Target, the urease accessory protein UreE from Thermicanus: MLITKALGNVKETPAIELEQVEWENVFLHWEELEKRILRVRSDRGREIGIRLETEKGLEEGDILFKEGNLWGKVSLLPSKVIVIEPMDRMEMIRLAYEVGNRHLPLEIQPPLMVLLHDEPSAELLRRLHIPFTVEERPFRPFPRRARSHSHREENQAPHVHHLPPP

Starting design, an 86-residue minibinder: GLSPEERAARREGAAIGRDTWETASEQSPEYKVRLYILKAKSGPHGELDRRYFADPENVERMRATFERLEAMSPEERRAYFARAAQ

A model of the two together, with the target as the first chain:
Amino acid sequence: MLITKALGNVKETPAIELEQVEWENVFLHWEELEKRILRVRSDRGREIGIRLETEKGLEEGDILFKEGNLWGKVSLLPSKVIVIEPMDRMEMIRLAYEVGNRHLPLEIQPPLMVLLHDEPSAELLRRLHIPFTVEERPFRPFPRRARSHSHREENQAPHVHHLPPP
Amino acid sequence: GLSPEERAARREGAAIGRDTWETASEQSPEYKVRLYILKAKSGPHGELDRRYFADPENVERMRATFERLEAMSPEERRAYFARAAQ
């Protein structure tokens, strides 16, 4: 099965329409939501190819297909994460700088900051004396990268500046 | 008197306090208060605790309590948390 775009999202679907729906879940990790192209298997064993027509990735709750009352949707898997409530703006900015300098994904849900658990990150927070908890929850980091890639192409390929009118 | 939900939150708060002290004993009282509040907001009474700690006076009350606990012996602190859980 090939999916080129989402048909909609459960958050924007009337509840009465959802009552008859039997779900087939496509469980994805957070990093898979950012991909335009991937091959996955649903919770019913269906092989699903995803090739999105836009640079916008999938979102949790996206409806991928409808086969009668059997609908396929994107379901976000939990990840092991570090949760922090910075004490002030300076601590939040410092953390964002440190995380960005390490090229780590970051979720910001004020007043909280969330990042993937790894031991180097936990050690950084301990050195900075910043309290944190470790939790299992869906991870929804700040989107990036897609716009940086288009910057490269504009910089390197100014090859069609002017076309004669047709 | 406290509501049943508030009594349950207080008992859970005592457990979180004991855990905070055991895992972050060498950190400052301010660190411990921040960790305590974060754990409380993530715990089974999270909505109640979010409302409670939205008031700066309650945060300051907790800071004062943690400073007093810092002056206690480990045995005195354990007794305090045991009484607070009742």
């Amino acid at each position: 099965m090939l999916i080129t775009k989402a048909l909609g999202n459960v958050k924007e679907t009337p509840a009465i329409e959802l009552e008859q729906v039997e779900w087939e879940n496509v469980f994805l990790h957070w990093e898979e939501l950012e991909k335009r192209i991937l091959r996955v298997r649903s919770d019913r064993g269906r092989e699903i190819g995803i090739r999105l027509e836009t640079e916008k990735g999938l979102e949790e709750g996206d409806i991928l297909f409808k086969e009668g009352n059997l609908w396929g949707k994107v379901s976000l898997l939990p990840s092991k994460v570090i949760v922090i409530e910075p004490m002030d703006r300076m601590e939040m900015i410092r953390l964002a700088y440190e995380v960005g300098n390490r090229h780590l994904p970051l979720e910001i849900q004020p007043p909280l900051m969330v990042l993937l658990h790894d031991e180097p990150s936990a050690e950084l927070l301990r050195r900075l004396h910043i309290p944190f908890t470790v939790e299992e929850r869906p991870f929804r980091p700040f989107p990036r990268r897609a716009r940086s890639h288009s910057h490269r192409e504009e910089n390197q390929a100014p090859h069609v500046h002017h076309l004669p009118p047709p | 008197g406290l509501s049943p939900e508030e009594r349950a939150a207080r008992r859970e708060g005592a457990a979180i306090g004991r855990d905070t002290w055991e895992t972050a004993s060498e950190q400052s009282p301010e660190y411990k208060v921040r960790l305590y509040i974060l754990k409380a907001k993530s715990g089974p009474h999270g909505e109640l605790d979010r409302r409670y700690f939205a008031d700066p006076e309650n945060v300051e009350r907790m800071r004062a309590t943690f400073e007093r606990l810092e002056a206690m012996s480990p045995e005195e602190r354990r007794a305090y948390f045991a009484r607070a859980a009742q």

The site on UreE ran from the strand residues Val83, Thr133 and Glu135 across loops bearing Glu85, Met87 and His129 to Phe132, with helical Glu91 alongside. The binder met it mainly through its second helix. Binder Tyr31, Leu35 and Leu38 supplied packing, Arg34 and Lys41 formed salt bridges, and Ser42 and the loop residue Gln27 made hydrogen bonds.

All structures and binding effects here are model predictions, and experiments might show otherwise. Each round mutated the parent, the best design up to that point.

## Round 1: positions 27 and 34

The binder bearing Gln27Lys and Arg34Glu was predicted to stick to UreE far worse than the parent. The model could not place it reliably, leaving its contacts unknown. In the parent, Gln27 hydrogen-bonded to target His129, while Arg34 formed a salt bridge with target Glu91, bonded to the backbone of Glu85 and packed against Met87 and Pro131. Reversing that charge plausibly turned attraction into repulsion.

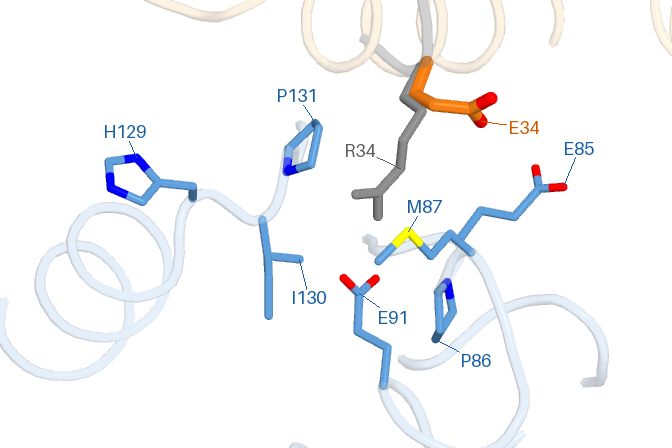
Arg34Glu, laid onto the parent's pose near target Glu85, Met87 and Glu91, with the old side chain gray, the new one orange and target residues blue. In every panel, a dashed line is a polar contact in that particular model; some don't hold up in repeat predictions, and the text doesn't count them.

## Round 2: positions 38 and 39

With Leu38His and Lys39Gln, the predicted result was a large loss of binding, and no dependable complex emerged. Leu38 had rested against target Val83, Phe132 and Thr133, whereas Lys39 only grazed Thr133. A flat, polar histidine may have suited that largely nonpolar patch poorly, though the two mutations could not be separated.

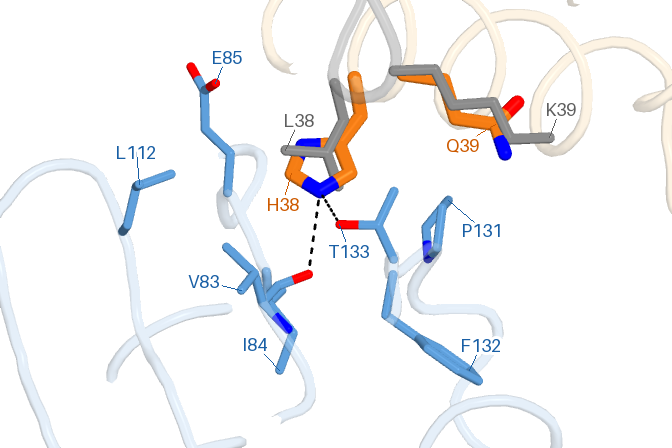
Leu38His and Lys39Gln near target Val83, Phe132 and Thr133.

## Round 3: positions 35 and 38

Leu35Asp with Leu38Phe came out far behind the parent in the model, with its placement unresolved. Leu35 had covered target Pro131, where aspartate would face the cost of shedding water without a charged partner. Phenylalanine kept position 38 hydrophobic, but its rigid ring may not have fitted the leucine's space.

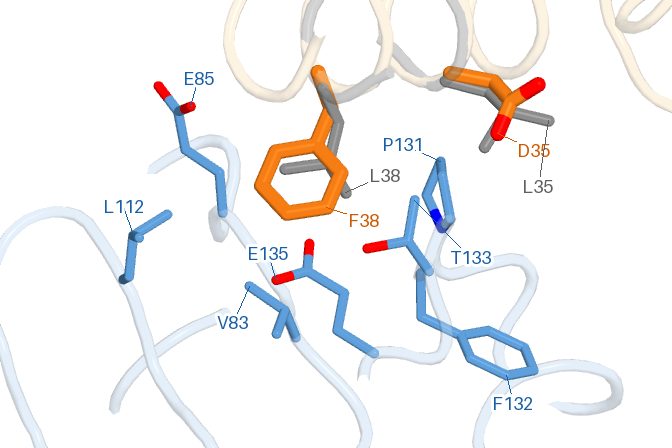
Leu35Asp and Leu38Phe, laid onto the parent's pose near target Val83, Pro131 and Phe132.

## Round 4: positions 35 and 41

For Leu35Phe and Lys41Leu, the model expected binding to fall sharply and found no convincing arrangement. Leucine could not reproduce the salt bridge from Lys41 to target Glu85. Aromatic rings often pack well on proline, but the extra bulk at position 35 may have been awkward beside target Pro131.

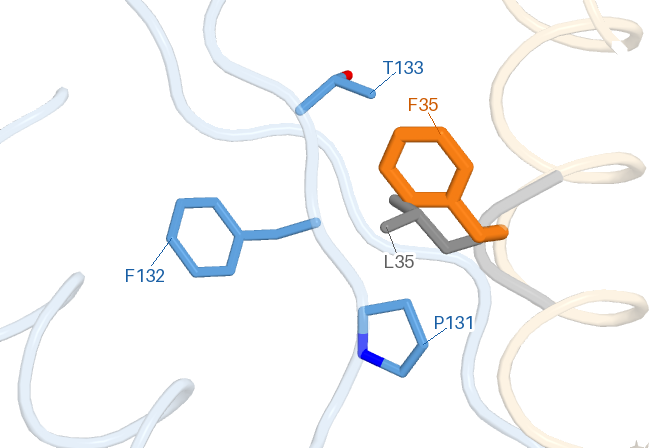
Leu35Phe near target Pro131, Phe132 and Thr133.

## Round 5: positions 34 and 35

For Arg34Asn and Leu35Lys, the computed verdict was greatly weakened binding, with no trustworthy pose. Both original side chains had touched target Pro131. Short, neutral asparagine could not replace arginine's salt bridge to target Glu91, and lysine brought a charge to a nonpolar contact. Either could have been costly.

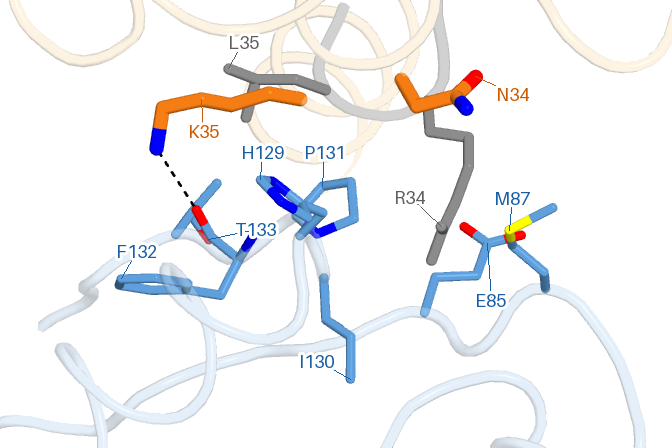
Arg34Asn and Leu35Lys near target Glu85, Met87 and Pro131.

## Round 6: positions 26 and 42

Carrying Glu26Asp and Ser42Arg, the binder was predicted to bind better than the parent, and it became the new parent. Ser42 had hydrogen-bonded to target Glu135. Arg42 formed a salt bridge with that glutamate and packed against it and target Val83, while binder Leu38 lost its own contact with Val83. Arginine's reach and charge probably outweighed its closeness to the positive target Arg137. Position 26, in a loop, had no lasting contact before or after, although a contribution from it could not be excluded.

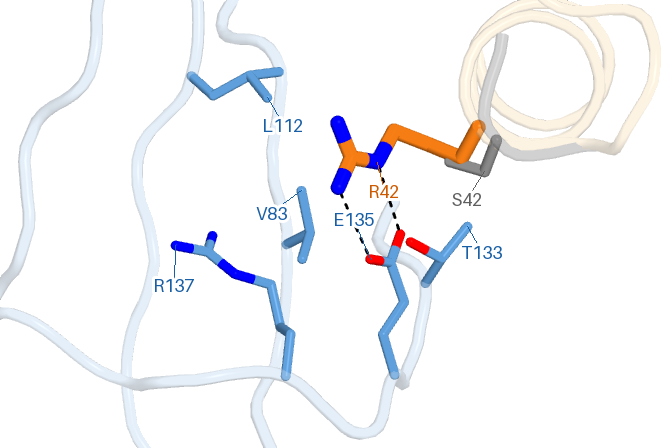
Ser42Arg near target Val83, Glu135 and Arg137.

## Round 7: positions 27 and 38

The binder bearing Gln27Asn and Leu38Glu was expected to hold UreE far less well than the new parent, and its position was uncertain. Asparagine shortened the amide side chain that reached target His129. Glutamate put a negative charge where Leu38 had packed on target Phe132 and Thr133, probably a poor exchange for a hydrocarbon.

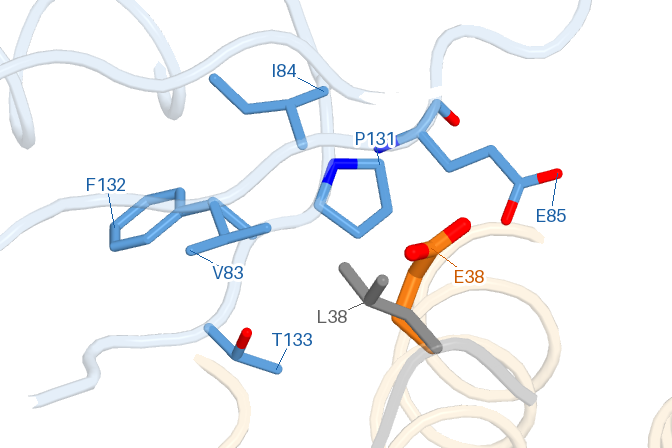
Leu38Glu near target Val83, Phe132 and Thr133.

## Round 8: positions 27 and 34

Taking on Gln27Asn and Arg34Met brought a large predicted loss of binding, with no reliable complex to inspect. Methionine could in principle imitate arginine's packing on target Met87 and Pro131, but not its salt bridge to Glu91. This suggested that the charged tip mattered, although the shortened residue 27 might also have been responsible.

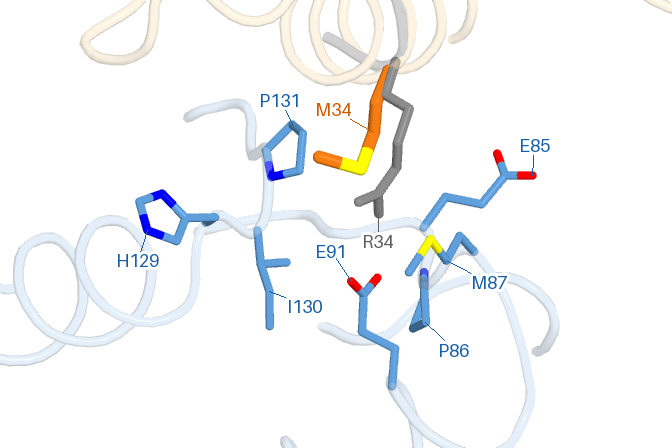
Arg34Met, laid onto the parent's pose near target Met87, Glu91 and Pro131.

## Round 9: positions 31 and 41

Tyr31Trp with Lys41Arg finished far behind the parent in the prediction, without a settled pose. Tyr31 had lain across target His129, Ile130 and Pro131, where tryptophan's larger ring system may not have fitted. Arginine preserved the charge facing target Glu85 but changed its geometry. Keeping both residues in their chemical classes was not enough.

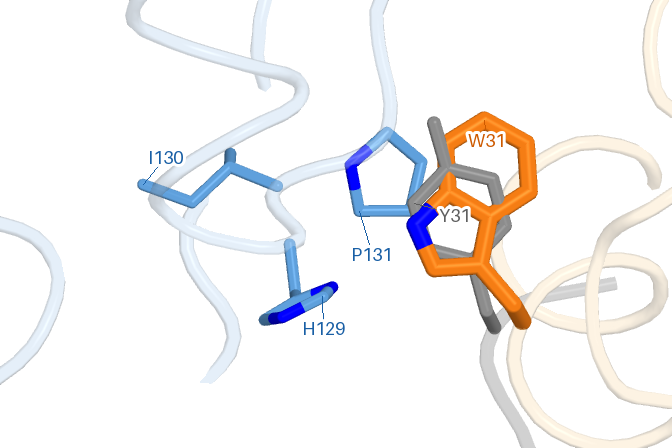
Tyr31Trp near target His129, Ile130 and Pro131.

## Round 10: positions 34 and 38

For Arg34Asn and Leu38Lys, the model expected a steep fall in binding and could not locate the binder with confidence. The pair removed the charge that met target Glu91 and added one at the packing contact with Phe132 and Thr133. Charge apparently needed to sit opposite a suitable partner.

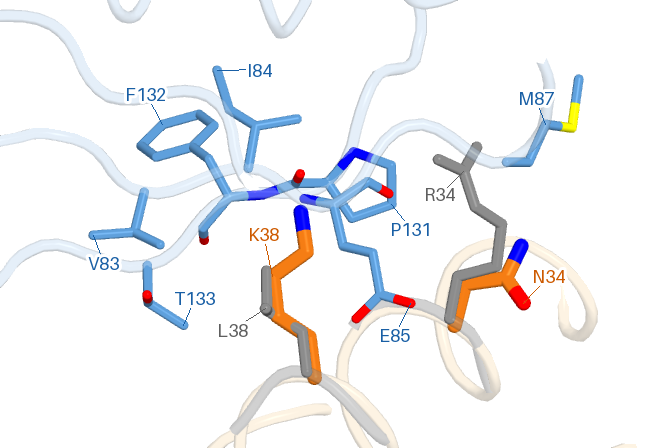
Arg34Asn and Leu38Lys, laid onto the parent's pose near target Met87, Phe132 and Thr133.

## Round 11: positions 31 and 42

On Tyr31His and Arg42Lys, the model's call was much weaker binding than the parent's, with the docking left in doubt. Histidine offered a smaller, more polar ring to target His129, Ile130 and Pro131. Lysine could still pair with target Glu135 in principle, though it lacked arginine's broad, flat tip. Since serine had been workable at position 42, the ring change was the likelier cause.

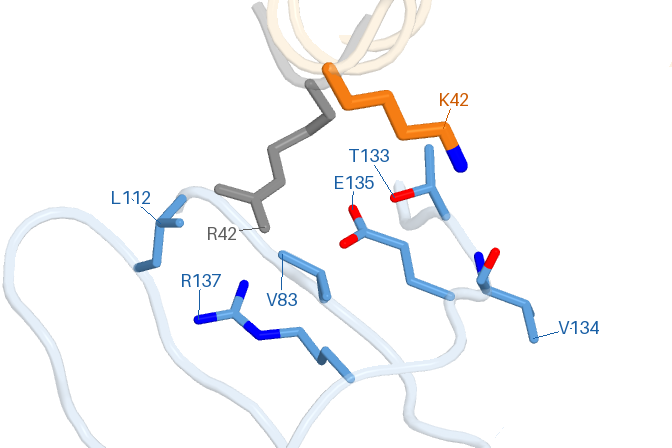
Arg42Lys near target Val83, Glu135 and Arg137.

## Round 12: positions 35 and 38

Carrying Leu35Val and Leu38Val, the binder was modelled as binding far worse than the parent, in no well-defined orientation. Valine is hydrophobic too, but shorter and less favorable in a helix. It may have fallen short of target Pro131 from position 35, and of Phe132 and Thr133 from position 38.

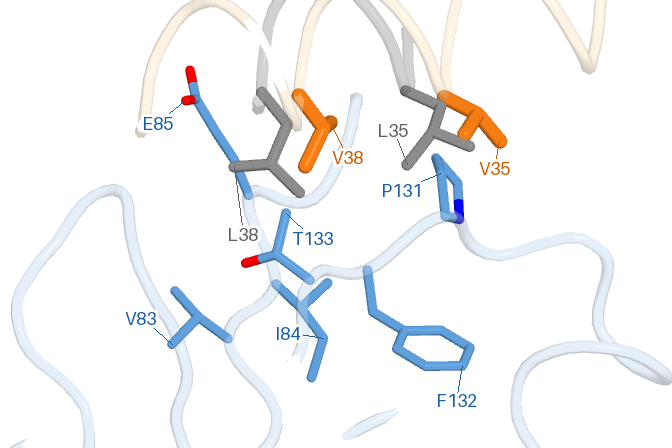
Leu35Val and Leu38Val near target Pro131, Phe132 and Thr133.

## Round 13: positions 38 and 39

The binder bearing Leu38Phe and Lys39Met was predicted to stick far less well than the parent, and its contacts could not be trusted. In this parent, Lys39 packed against target Thr133 alongside Leu38. Methionine could plausibly mimic lysine's stem, so suspicion fell on the phenylalanine shared with round 3, though neither round isolated it.

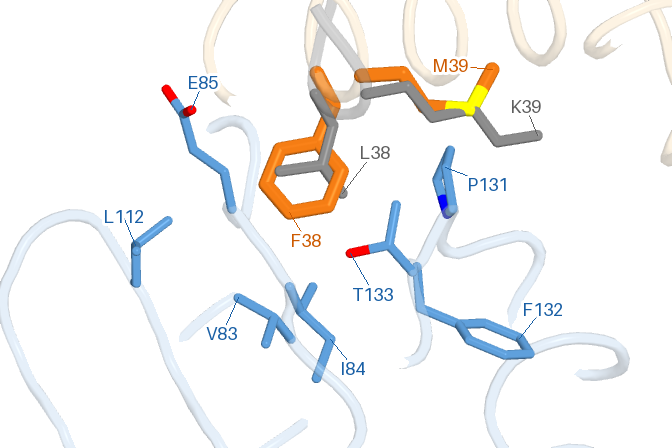
Leu38Phe and Lys39Met near target Val83, Phe132 and Thr133.

## Round 14: positions 27 and 31

With Gln27Asn and Tyr31Val, the computed result was a large loss of binding, although the complex could still be modelled. Asn27 kept the hydrogen bond to target His129. Val31 still touched target His129 and Pro131 but no longer reached Ile130, suggesting that the small side chain covered too little of this loop.

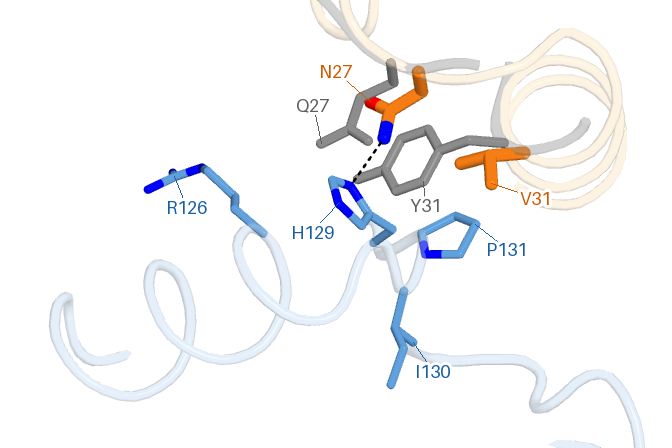
Gln27Asn and Tyr31Val near target His129, Ile130 and Pro131.

## Round 15: positions 27 and 31

Gln27Ile with Tyr31Phe came out far behind the parent in predicted binding. Phe31 retained tyrosine's packing on target His129, Ile130 and Pro131, and binder Arg42 gained a contact with target Leu112. Ile27, however, gave up the hydrogen bond to His129 and made no stable contact instead. That was the most visible explanation, but the missing tyrosine hydroxyl may also have mattered.

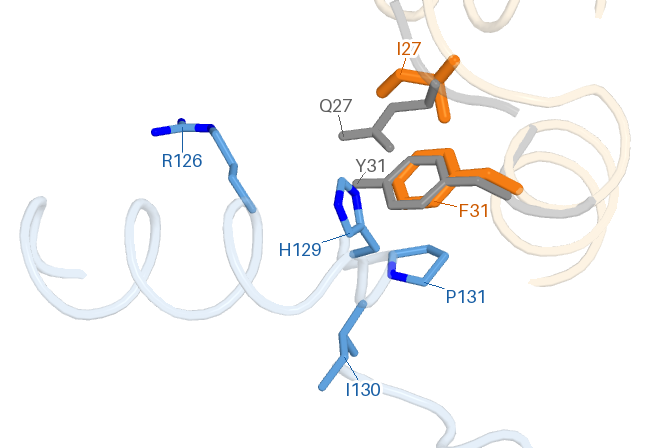
Gln27Ile and Tyr31Phe near target Arg126, His129 and Pro131.

## Round 16: positions 27 and 38

For Gln27Asp and Leu38Arg, the model expected binding to drop heavily and offered no credible pose. Aspartate changed both the length and the charge of the partner for target His129. Arginine, like the other replacements at position 38, probably could not match leucine's compact, nonpolar fit against target Phe132 and Thr133.

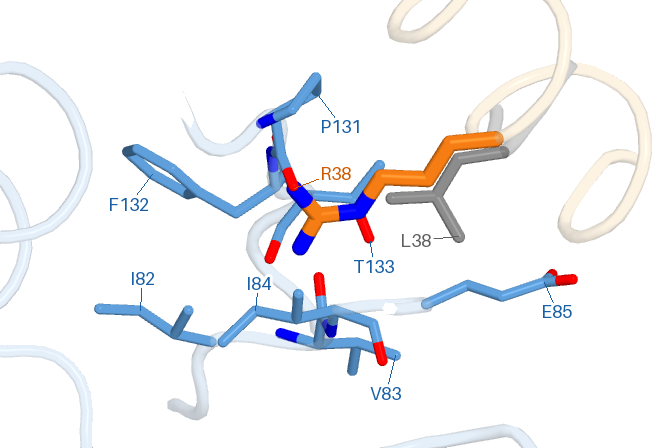
Leu38Arg, laid onto the parent's pose near target Val83, Phe132 and Thr133.

## Round 17: positions 25 and 49

For Ser25Pro and Asp49Tyr, the predicted verdict was improved binding relative to the parent, and both were kept. Neither position held a persistent contact with UreE before or after, so the contacts did not explain the gain. Proline may have stiffened the loop leading to Gln27, while tyrosine removed a negative charge from the third helix.

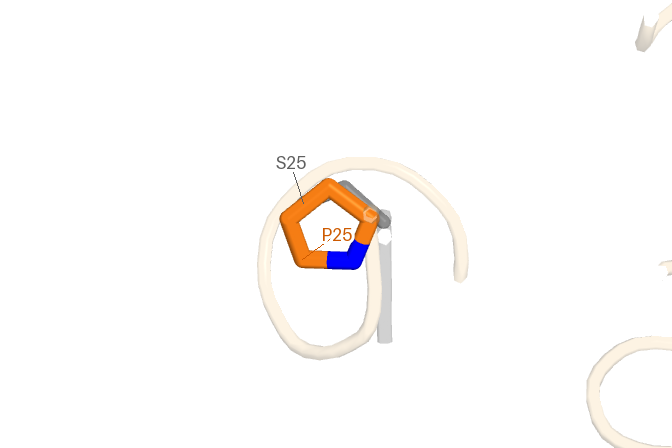
Ser25Pro, with no target residue near enough to be drawn.

## What the predictions favored

The best design carried Ser25Pro, Glu26Asp, Ser42Arg and Asp49Tyr. It had a confidently modelled interface and was predicted to bind far better than the starting design.

Final design: GLSPEERAARREGAAIGRDTWETAPDQSPEYKVRLYILKAKRGPHGELYRRYFADPENVERMRATFERLEAMSPEERRAYFARAAQ

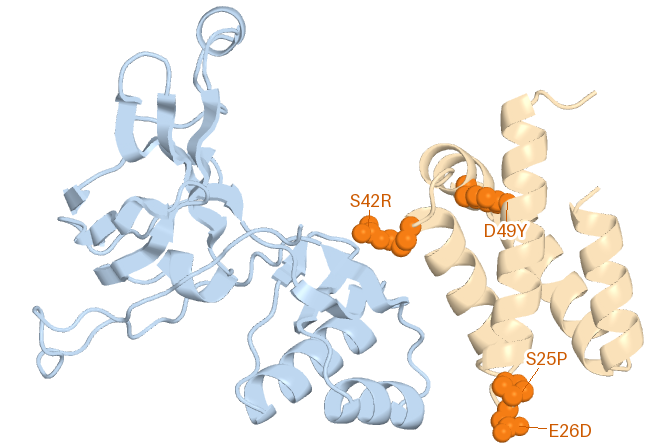
The final complex, with the target pale blue, the binder pale orange and side chains differing from the start as orange spheres.

Because mutations came in pairs, each preference below remained an inference. The predictions favored a closely fitted core on the binder's second helix: tyrosine at 31 over target His129 to Pro131, leucine at 35 on Pro131, and leucine at 38 on Phe132 and Thr133, with Lys39 also resting on Thr133.

Around that core, they favored long, positive side chains facing UreE's glutamates: binder Arg34 for Glu91, Lys41 for Glu85 and Arg42 for Glu135, with both arginines adding packing. Glutamine at 27 supplied the hydrogen bond to target His129.

The changes to avoid, in these predictions, were charged or polar replacements for the leucines, larger or smaller side chains at 31, 35 and 38, and loss of the positive charge at 34 or 41.